Point mutations in a minibinder against a HIT domain-containing protein

The target was a HIT domain-containing protein from the PVC group of bacteria.

Target sequence: MNDCIFCKIVKGEIPSAKVYEDEQCLAFLDIGPLSWGHTLIVPKKHYERITEMPADEVAALSSVIPKLAAAVIKATDAEGLNVLQNNGRVSGQAVPHLHVHLIPRHAGDGLGYRWNAKSYPKGEMDRYHKKILGALG

Starting binder, 66 residues: GVDKAEALRRVRTESNEEVKRWLERQGVRSEEAKLEILIQLFAEAAGNGDWEAFRLLFKLFMYFFQ

Predicted starting complex, target first:
Amino acid sequence: MNDCIFCKIVKGEIPSAKVYEDEQCLAFLDIGPLSWGHTLIVPKKHYERITEMPADEVAALSSVIPKLAAAVIKATDAEGLNVLQNNGRVSGQAVPHLHVHLIPRHAGDGLGYRWNAKSYPKGEMDRYHKKILGALG
Amino acid sequence: GVDKAEALRRVRTESNEEVKRWLERQGVRSEEAKLEILIQLFAEAAGNGDWEAFRLLFKLFMYFFQ
């Protein structure tokens, strides 16, 4: 809380280039952008991971994405857009306060994932299917 | 207090560890003191339109508190 930079930005203690604000969330430009216009959307309340955030608050946060995404695309003439939310350091979450990235994409921009798609060994797809269903209850 | 112009100059030219040590010599040792000076430096950089210094301050903040 006191050591969360996004909480400080939400409180106005640290400046930001704001593009949207309501009672529940704030959106501002990423200061270390992957492409020009890279925008962040954060809940004003401190949640680290999406699994810790109440469903109705996730819905409220998500509801602003279409309008902000359209504005970002228009402003940057982006050919595509990533909507990305990382959970945990291993997934690329550097600031432990939930944030949604809006990343403008252009052909040849050098940004991207190499998806090393795998094939399940015999029985493993069924095994993981059952494990996930069991974890849901 | 801490000379903000000197602090911003050091942020641009020194490692995070070197800046940390310099701040400590200036009496900035507690987590509260570090947070207070960083907030002042962010405001100074933004007021100057110095977004490179602002970005480096973000990295320094992460170094101190992560």
């Amino acid at each position: 809380m006191n050591d969360c930079i996004f909480c400080k930005i939400v409180k106005g203690e640290i400046p930001s280039a704001k593009v949207y604000e309501d009672e529940q969330c704030l959106a501002f430009l990423d200061i270390g952008p992957l492409s020009w216009g890279h925008t962040l959307i954060v809940p004003k309340k401190h949640y680290e991971r999406i699994t810790e955030m109440p469903a109705d608050e996730v819905a409220a946060l998500s509801s602003v994405i279409p309008k902000l995404a359209a504005a970002v695309i228009k402003a940057t003439d982006a050919e595509g857009l990533n909507v990305l939310q990382n959970n945990g350091r291993v997934s690329g979450q550097a600031v432990p306060h939930l944030h949604v990235h809006l990343i403008p994409r252009h052909a040849g921009d050098g940004l991207g994932y190499r998806w090393n798609a795998k094939s399940y060994p015999k029985g493993e797809m069924d095994r993981y299917h059952k494990k996930i269903l069991g974890a849901l209850g | 207090g801490v000379d903000k112009a000197e602090a911003l100059r050091r942020v641009r030219t020194e490692s995070n560890e070197e800046v940390k040590r310099w701040l400590e010599r200036q009496g900035v040792r507690s987590e509260e003191a570090k947070l207070e000076i960083l907030i002042q430096l962010f405001a100074e950089a933004a007021g100057n339109g110095d977004w490179e210094a602002f970005r480096l301050l973000f990295k320094l903040f992460m170094y101190f508190f992560q």

The site on the target combined helical residues, including I5, F6 and K8, with loop residues such as D3, E13, I14, P15, I31 and V95. The binder faced it with helices 3 and 4. All structures and effects on binding were computed, not measured. Each variant was compared with its parent, the best design up to that point.

1. The F58I variant was predicted to bind far less tightly than the parent. In helix 4, F58 had rested against target I5, F6, I31 and V95. The variant could not be placed reliably on the target, which suggested that this hydrophobic patch needed the reach of the ring. F58 was kept.

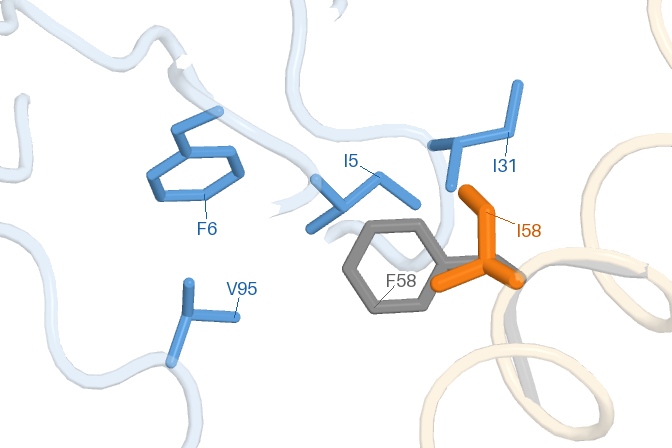
F58I laid onto the parent's pose, with the old side chain gray, the new one orange, and target I5, F6, I31 and V95 blue. Dashes in these pictures mark polar contacts in a single prediction; the text goes by what most predictions agree on, which may be fewer bonds.

2. Carrying Q66I, the binder was expected to attach much less firmly. Q66, in the loop at the binder's C-terminus, had touched target P96. No dependable binding mode emerged with isoleucine, and the old contact did not explain so large a loss. Q66 stayed.

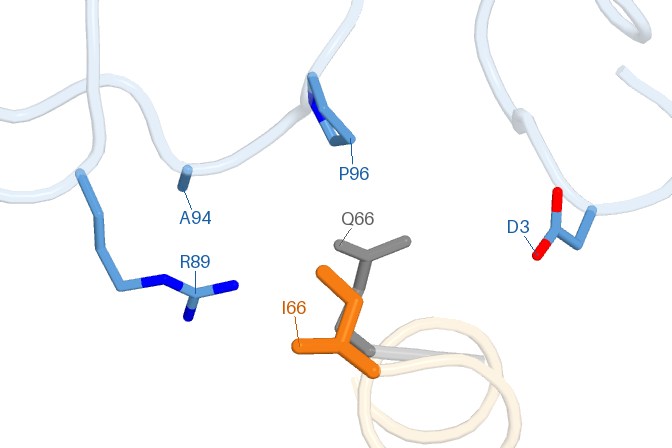
Q66I laid onto the parent's pose, near target D3, R89, A94 and P96.

3. In the L35A variant, predicted recognition of the target was far poorer. L35 in helix 3 had lain against target N2 and K8. The variant's placement was uncertain, but a methyl group was probably too short to reach either. The mutation was dropped.

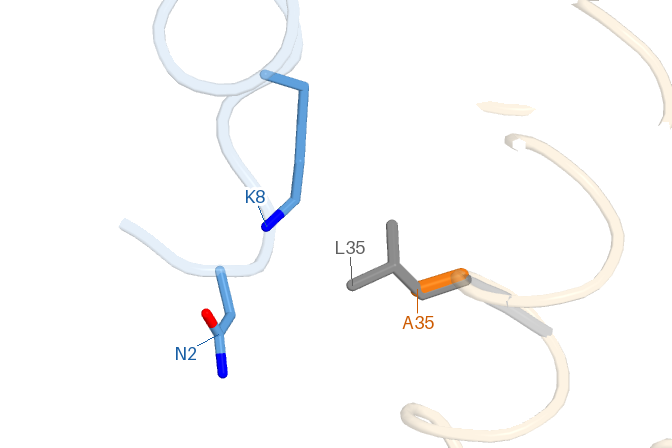
L35A superimposed on the parent's pose, with target N2 and K8.

4. Given F42T, the binder was predicted to bind the target far worse. F42 in helix 3 had covered target I5 and I14, and no convincing complex was obtained without it. Small, polar threonine presumably could not bury those isoleucines. F42 was retained.

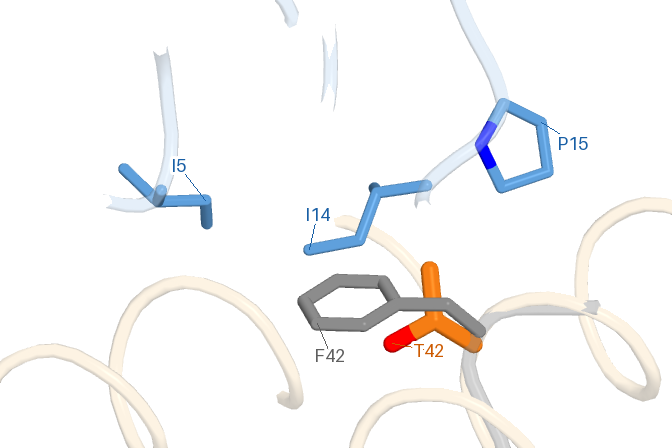
F42T superimposed on the parent's pose, with target I5, I14 and P15.

5. The predicted effect of F61W was stronger binding. F61 in helix 4 had contacted target D3 and I5. Tryptophan kept both, reached target K8 and I14, and hydrogen-bonded to the D3 backbone, although binder L35 lost contact with K8. The broader ring and its NH donor plausibly both helped. This variant became the parent.

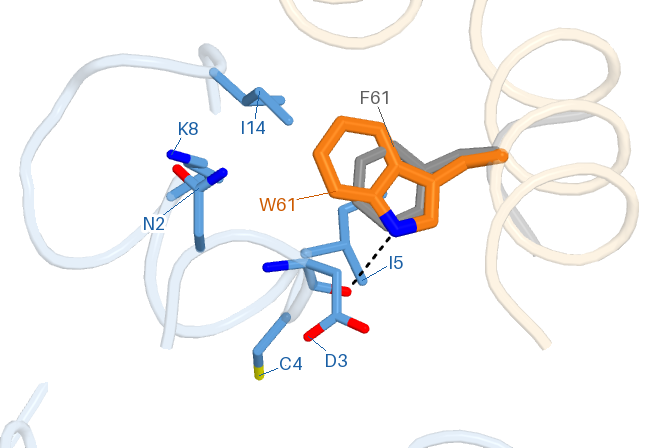
F61W with target D3, I5, K8 and I14.

6. For the F54Y variant, computed binding was stronger than the parent's. The helix 4 ring still sat against target I14, P15 and I31, and it gained a hydrogen bond to the P15 backbone. Binder I39 and F58 picked up contacts with target I14 and I31, respectively, while binder Q66 left target P96. The hydroxyl appeared to add a polar anchor without disturbing the ring's packing. F54Y was carried forward.

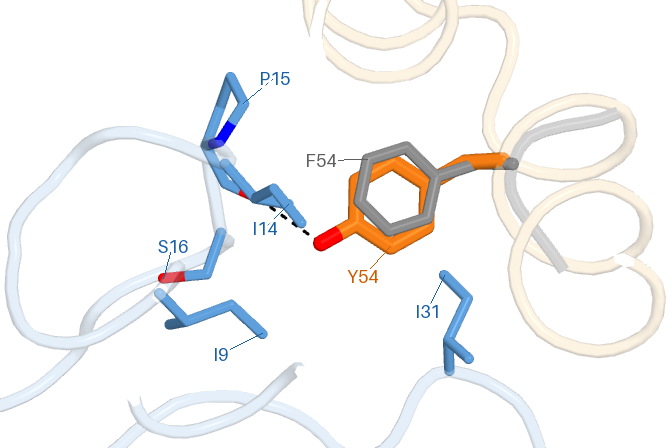
F54Y with target I14, P15 and I31.

7. The modelled complex of the F58V variant held together less tightly than the parent's. F58 had touched target I5, I31 and V95, whereas valine reached only I5. Binder I39 also lost target I14, though binder Q66 regained target P96. Like isoleucine, valine seemed too small to replace the ring, and it was not kept.

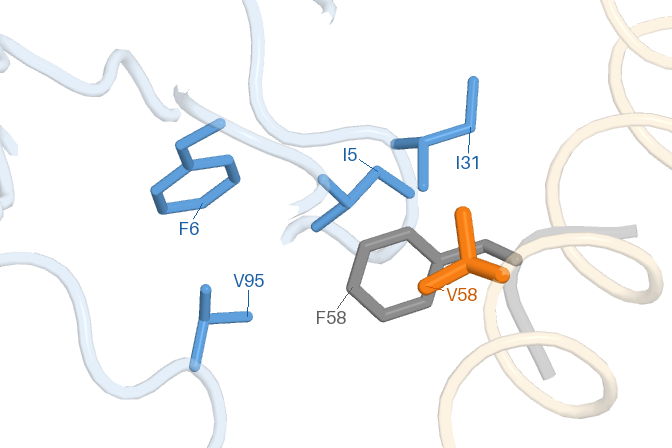
F58V with target I5, F6, I31 and V95.

8. With A43F, the binder was expected to attach far less firmly. A43 in helix 3 had met target P15, and phenylalanine added target E13. Binder F58 gained target F6, while binder I39 lost target I14. These contacts did not account for the size of the drop, though a rigid ring may have fitted poorly against the target loop. The parent was unchanged.

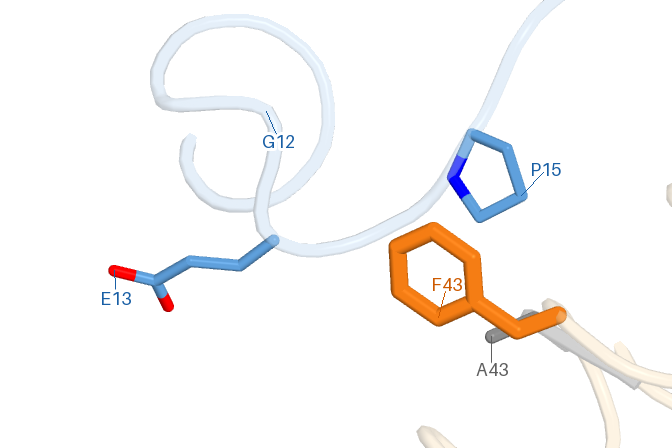
A43F with target G12, E13 and P15.

9. In the Y54V variant, computed recognition was much poorer. Valine only grazed target I31, giving up tyrosine's packing against target I14 and P15 and its backbone hydrogen bond. Binder I39 lost I14 too. New contacts from binder W51 to target S16 and binder F58 to target F6 evidently did not compensate. Y54 stayed.

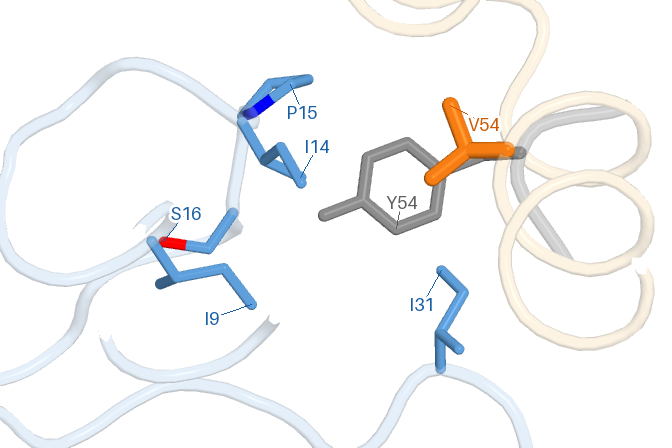
Y54V with target I14, P15, S16 and I31.

10. Given W61N, the binder was predicted to bind far worse. W61 had spanned target D3, I5, K8 and I14 and bonded to the D3 backbone, while the variant had no reliable placement. Asparagine can also donate a hydrogen bond, so the indole's reach and nonpolar surface probably mattered. W61 was kept.

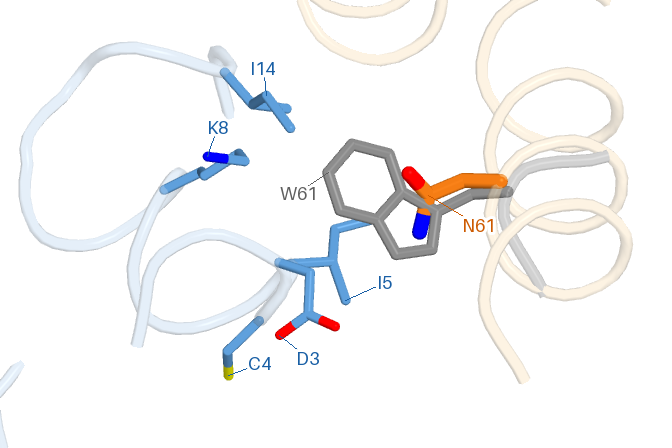
W61N laid onto the parent's pose, with target D3, I5, K8 and I14.

11. The expected effect of E31T was that binding became neither appreciably stronger nor weaker. Neither glutamate nor threonine made a persistent target contact from this helix 3 position, consistent with the neutral result. The parent kept E31.

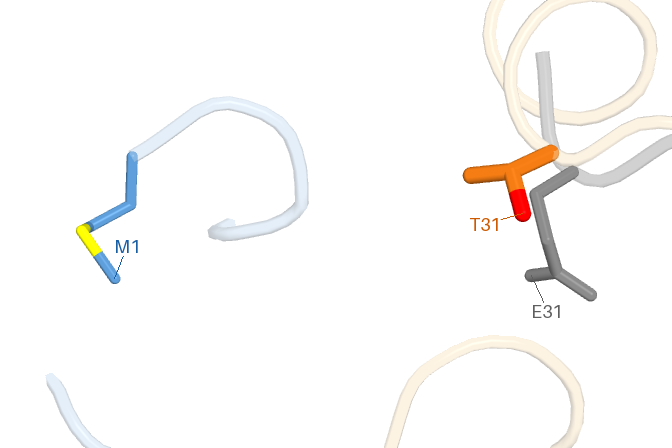
E31T with target M1.

12. For the L35Q variant, predicted binding was stronger than the parent's. By then, L35 only brushed target N2. Glutamine lay against target D3 and hydrogen-bonded to target K8, and binder F58 regained target F6. A long, polar side chain seemed to suit this charged edge, offering the reach that alanine lacked and an amide that leucine lacked. This variant became the parent.

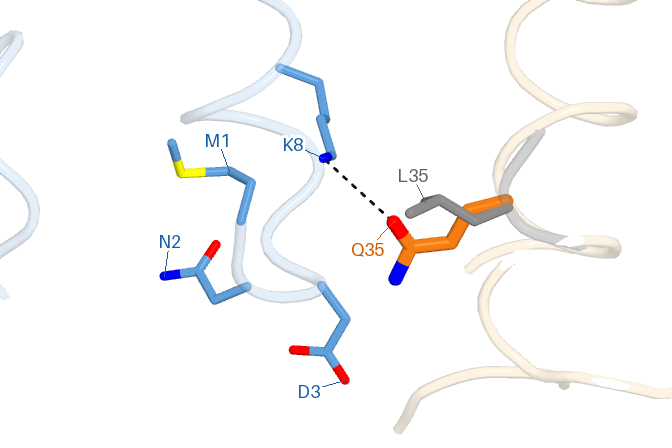
L35Q with target N2, D3 and K8.

13. The A43Y variant was computed to bind less tightly than the parent. Where alanine had made only glancing contact with target P15, tyrosine leaned on target E13 and P15 and hydrogen-bonded to the backbone of target G12. Binder Q35, however, lost its bond to target K8. As with phenylalanine, fitting a ring here may have cost contacts elsewhere on helix 3. The mutation was dropped.

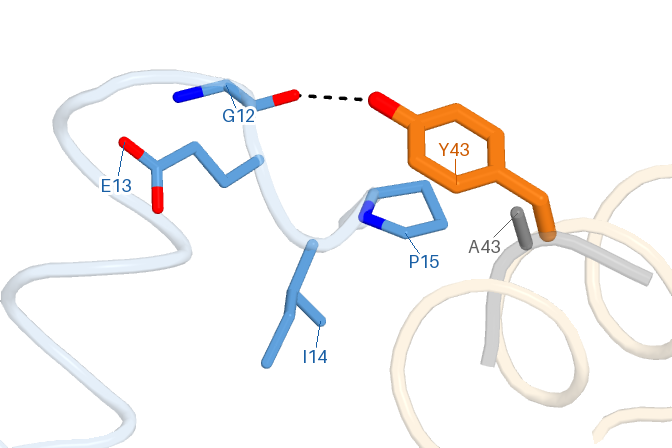
A43Y with target G12, E13 and P15.

14. Carrying Y54L, the binder was expected to attach much less firmly. Leucine kept target I31 but lost I14, P15 and the backbone hydrogen bond. Binder F42 and W51 gained target P15 and A17, respectively, but binder Q35, I39 and F58 lost their links to target K8, I14 and F6. As with valine, hydrophobicity alone appeared insufficient, and Y54 was retained.

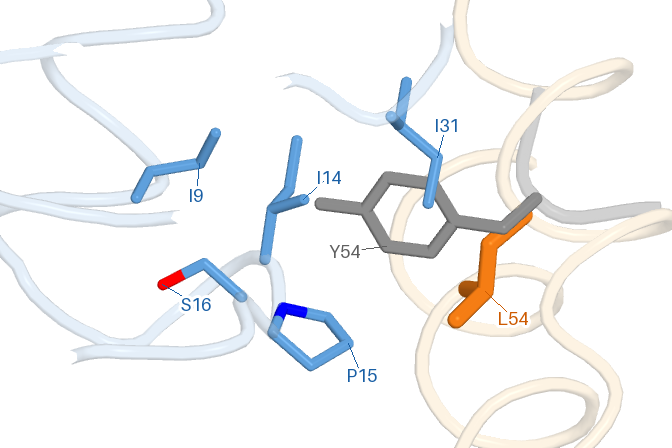
Y54L with target I14, P15 and I31.

15. In the I39M variant, predicted recognition was essentially unchanged. Methionine preserved this helix 3 position's contacts with target K8 and I14 and added E13. Either nonpolar side chain apparently served, and the extra contact brought no clear benefit. I39 stayed.

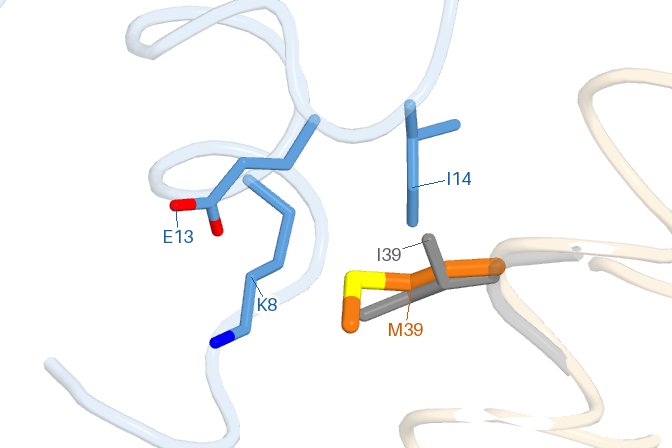
I39M with target K8, E13 and I14.

16. Given A43R, the binder was predicted to bind the target better. Arginine turned alanine's marginal contact with target P15 into packing and hydrogen-bonded to the backbone of target E13, with no salt bridge seen. Its flexible chain probably followed the loop more easily than the aromatic rings had. Binder E31 now lay close to the similarly charged target D3. A43R was carried forward.

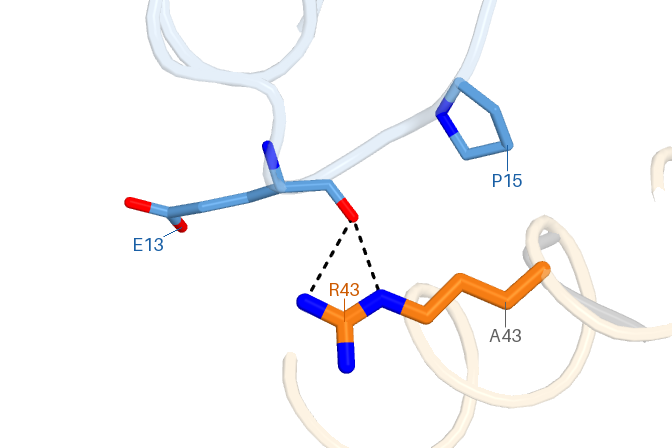
A43R with target E13 and P15.

17. The computed effect of E31R was to leave binding about the same. Arginine replaced the like-charge pairing with packing and a salt bridge to target D3. Binder Q35 also gained a hydrogen bond to D3, and binder Q66 gained one to its backbone. The contacts did not explain the lack of gain, though charge pairs exposed to water often contribute little. E31 was kept.

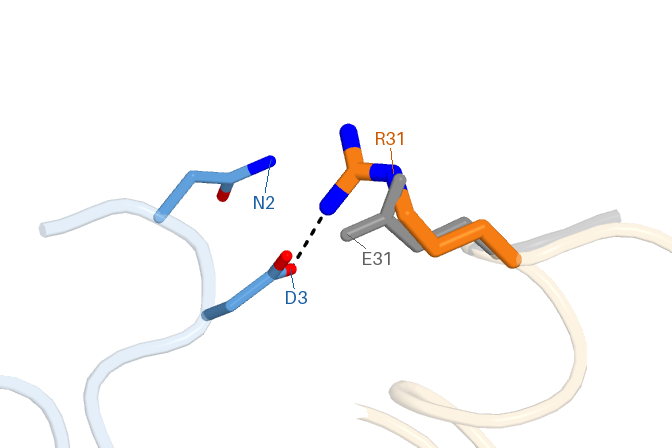
E31R with target N2 and D3.

18. For the W61F variant, predicted binding was weaker than the parent's. Phenylalanine still met target D3, I5 and K8 but lost I14 and the hydrogen bond to the D3 backbone. Binder E31 no longer sat close to D3, which apparently did not offset those losses. The reversal agreed with variant 5, and W61 stayed.

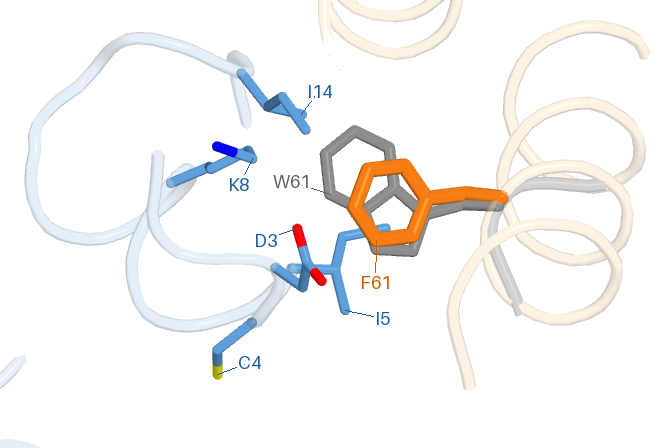
W61F with target D3, I5, K8 and I14.

The best design was variant 16, which carried L35Q, A43R, F54Y and F61W. It was predicted to bind far better than the starting binder, and its interface was modelled with confidence. In that final model, binder Q35 hydrogen-bonded to target K8 and to the backbone of target N2.

Final sequence: GVDKAEALRRVRTESNEEVKRWLERQGVRSEEAKQEILIQLFREAAGNGDWEAYRLLFKLWMYFFQ

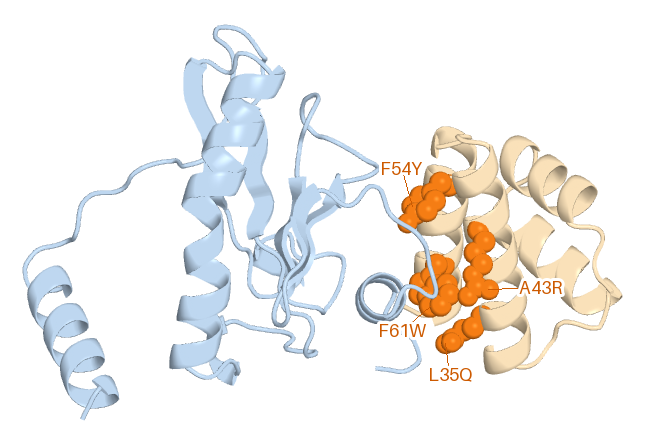
The whole final complex, with the target pale blue, the binder pale orange, and the side chains that differ from the start as orange spheres.

Overall, the predictions favored an aromatic core at binder positions 42, 54, 58 and 61, covering target I5, F6, I14, P15, I31 and V95. Phenylalanine served at 42 and 58, while tyrosine at 54 and tryptophan at 61 combined packing with hydrogen bonds to the target backbone. Around that core, they favored long, flexible polar side chains on the binder: glutamine at 35 for target N2 and K8, and arginine at 43 for target E13 and P15. Binder position 39 accepted isoleucine or methionine, and position 31 was indifferent to the charges tried. The changes to avoid were smaller, nonaromatic residues in the core, alanine at 35, aromatic rings at 43, and isoleucine in place of the terminal glutamine.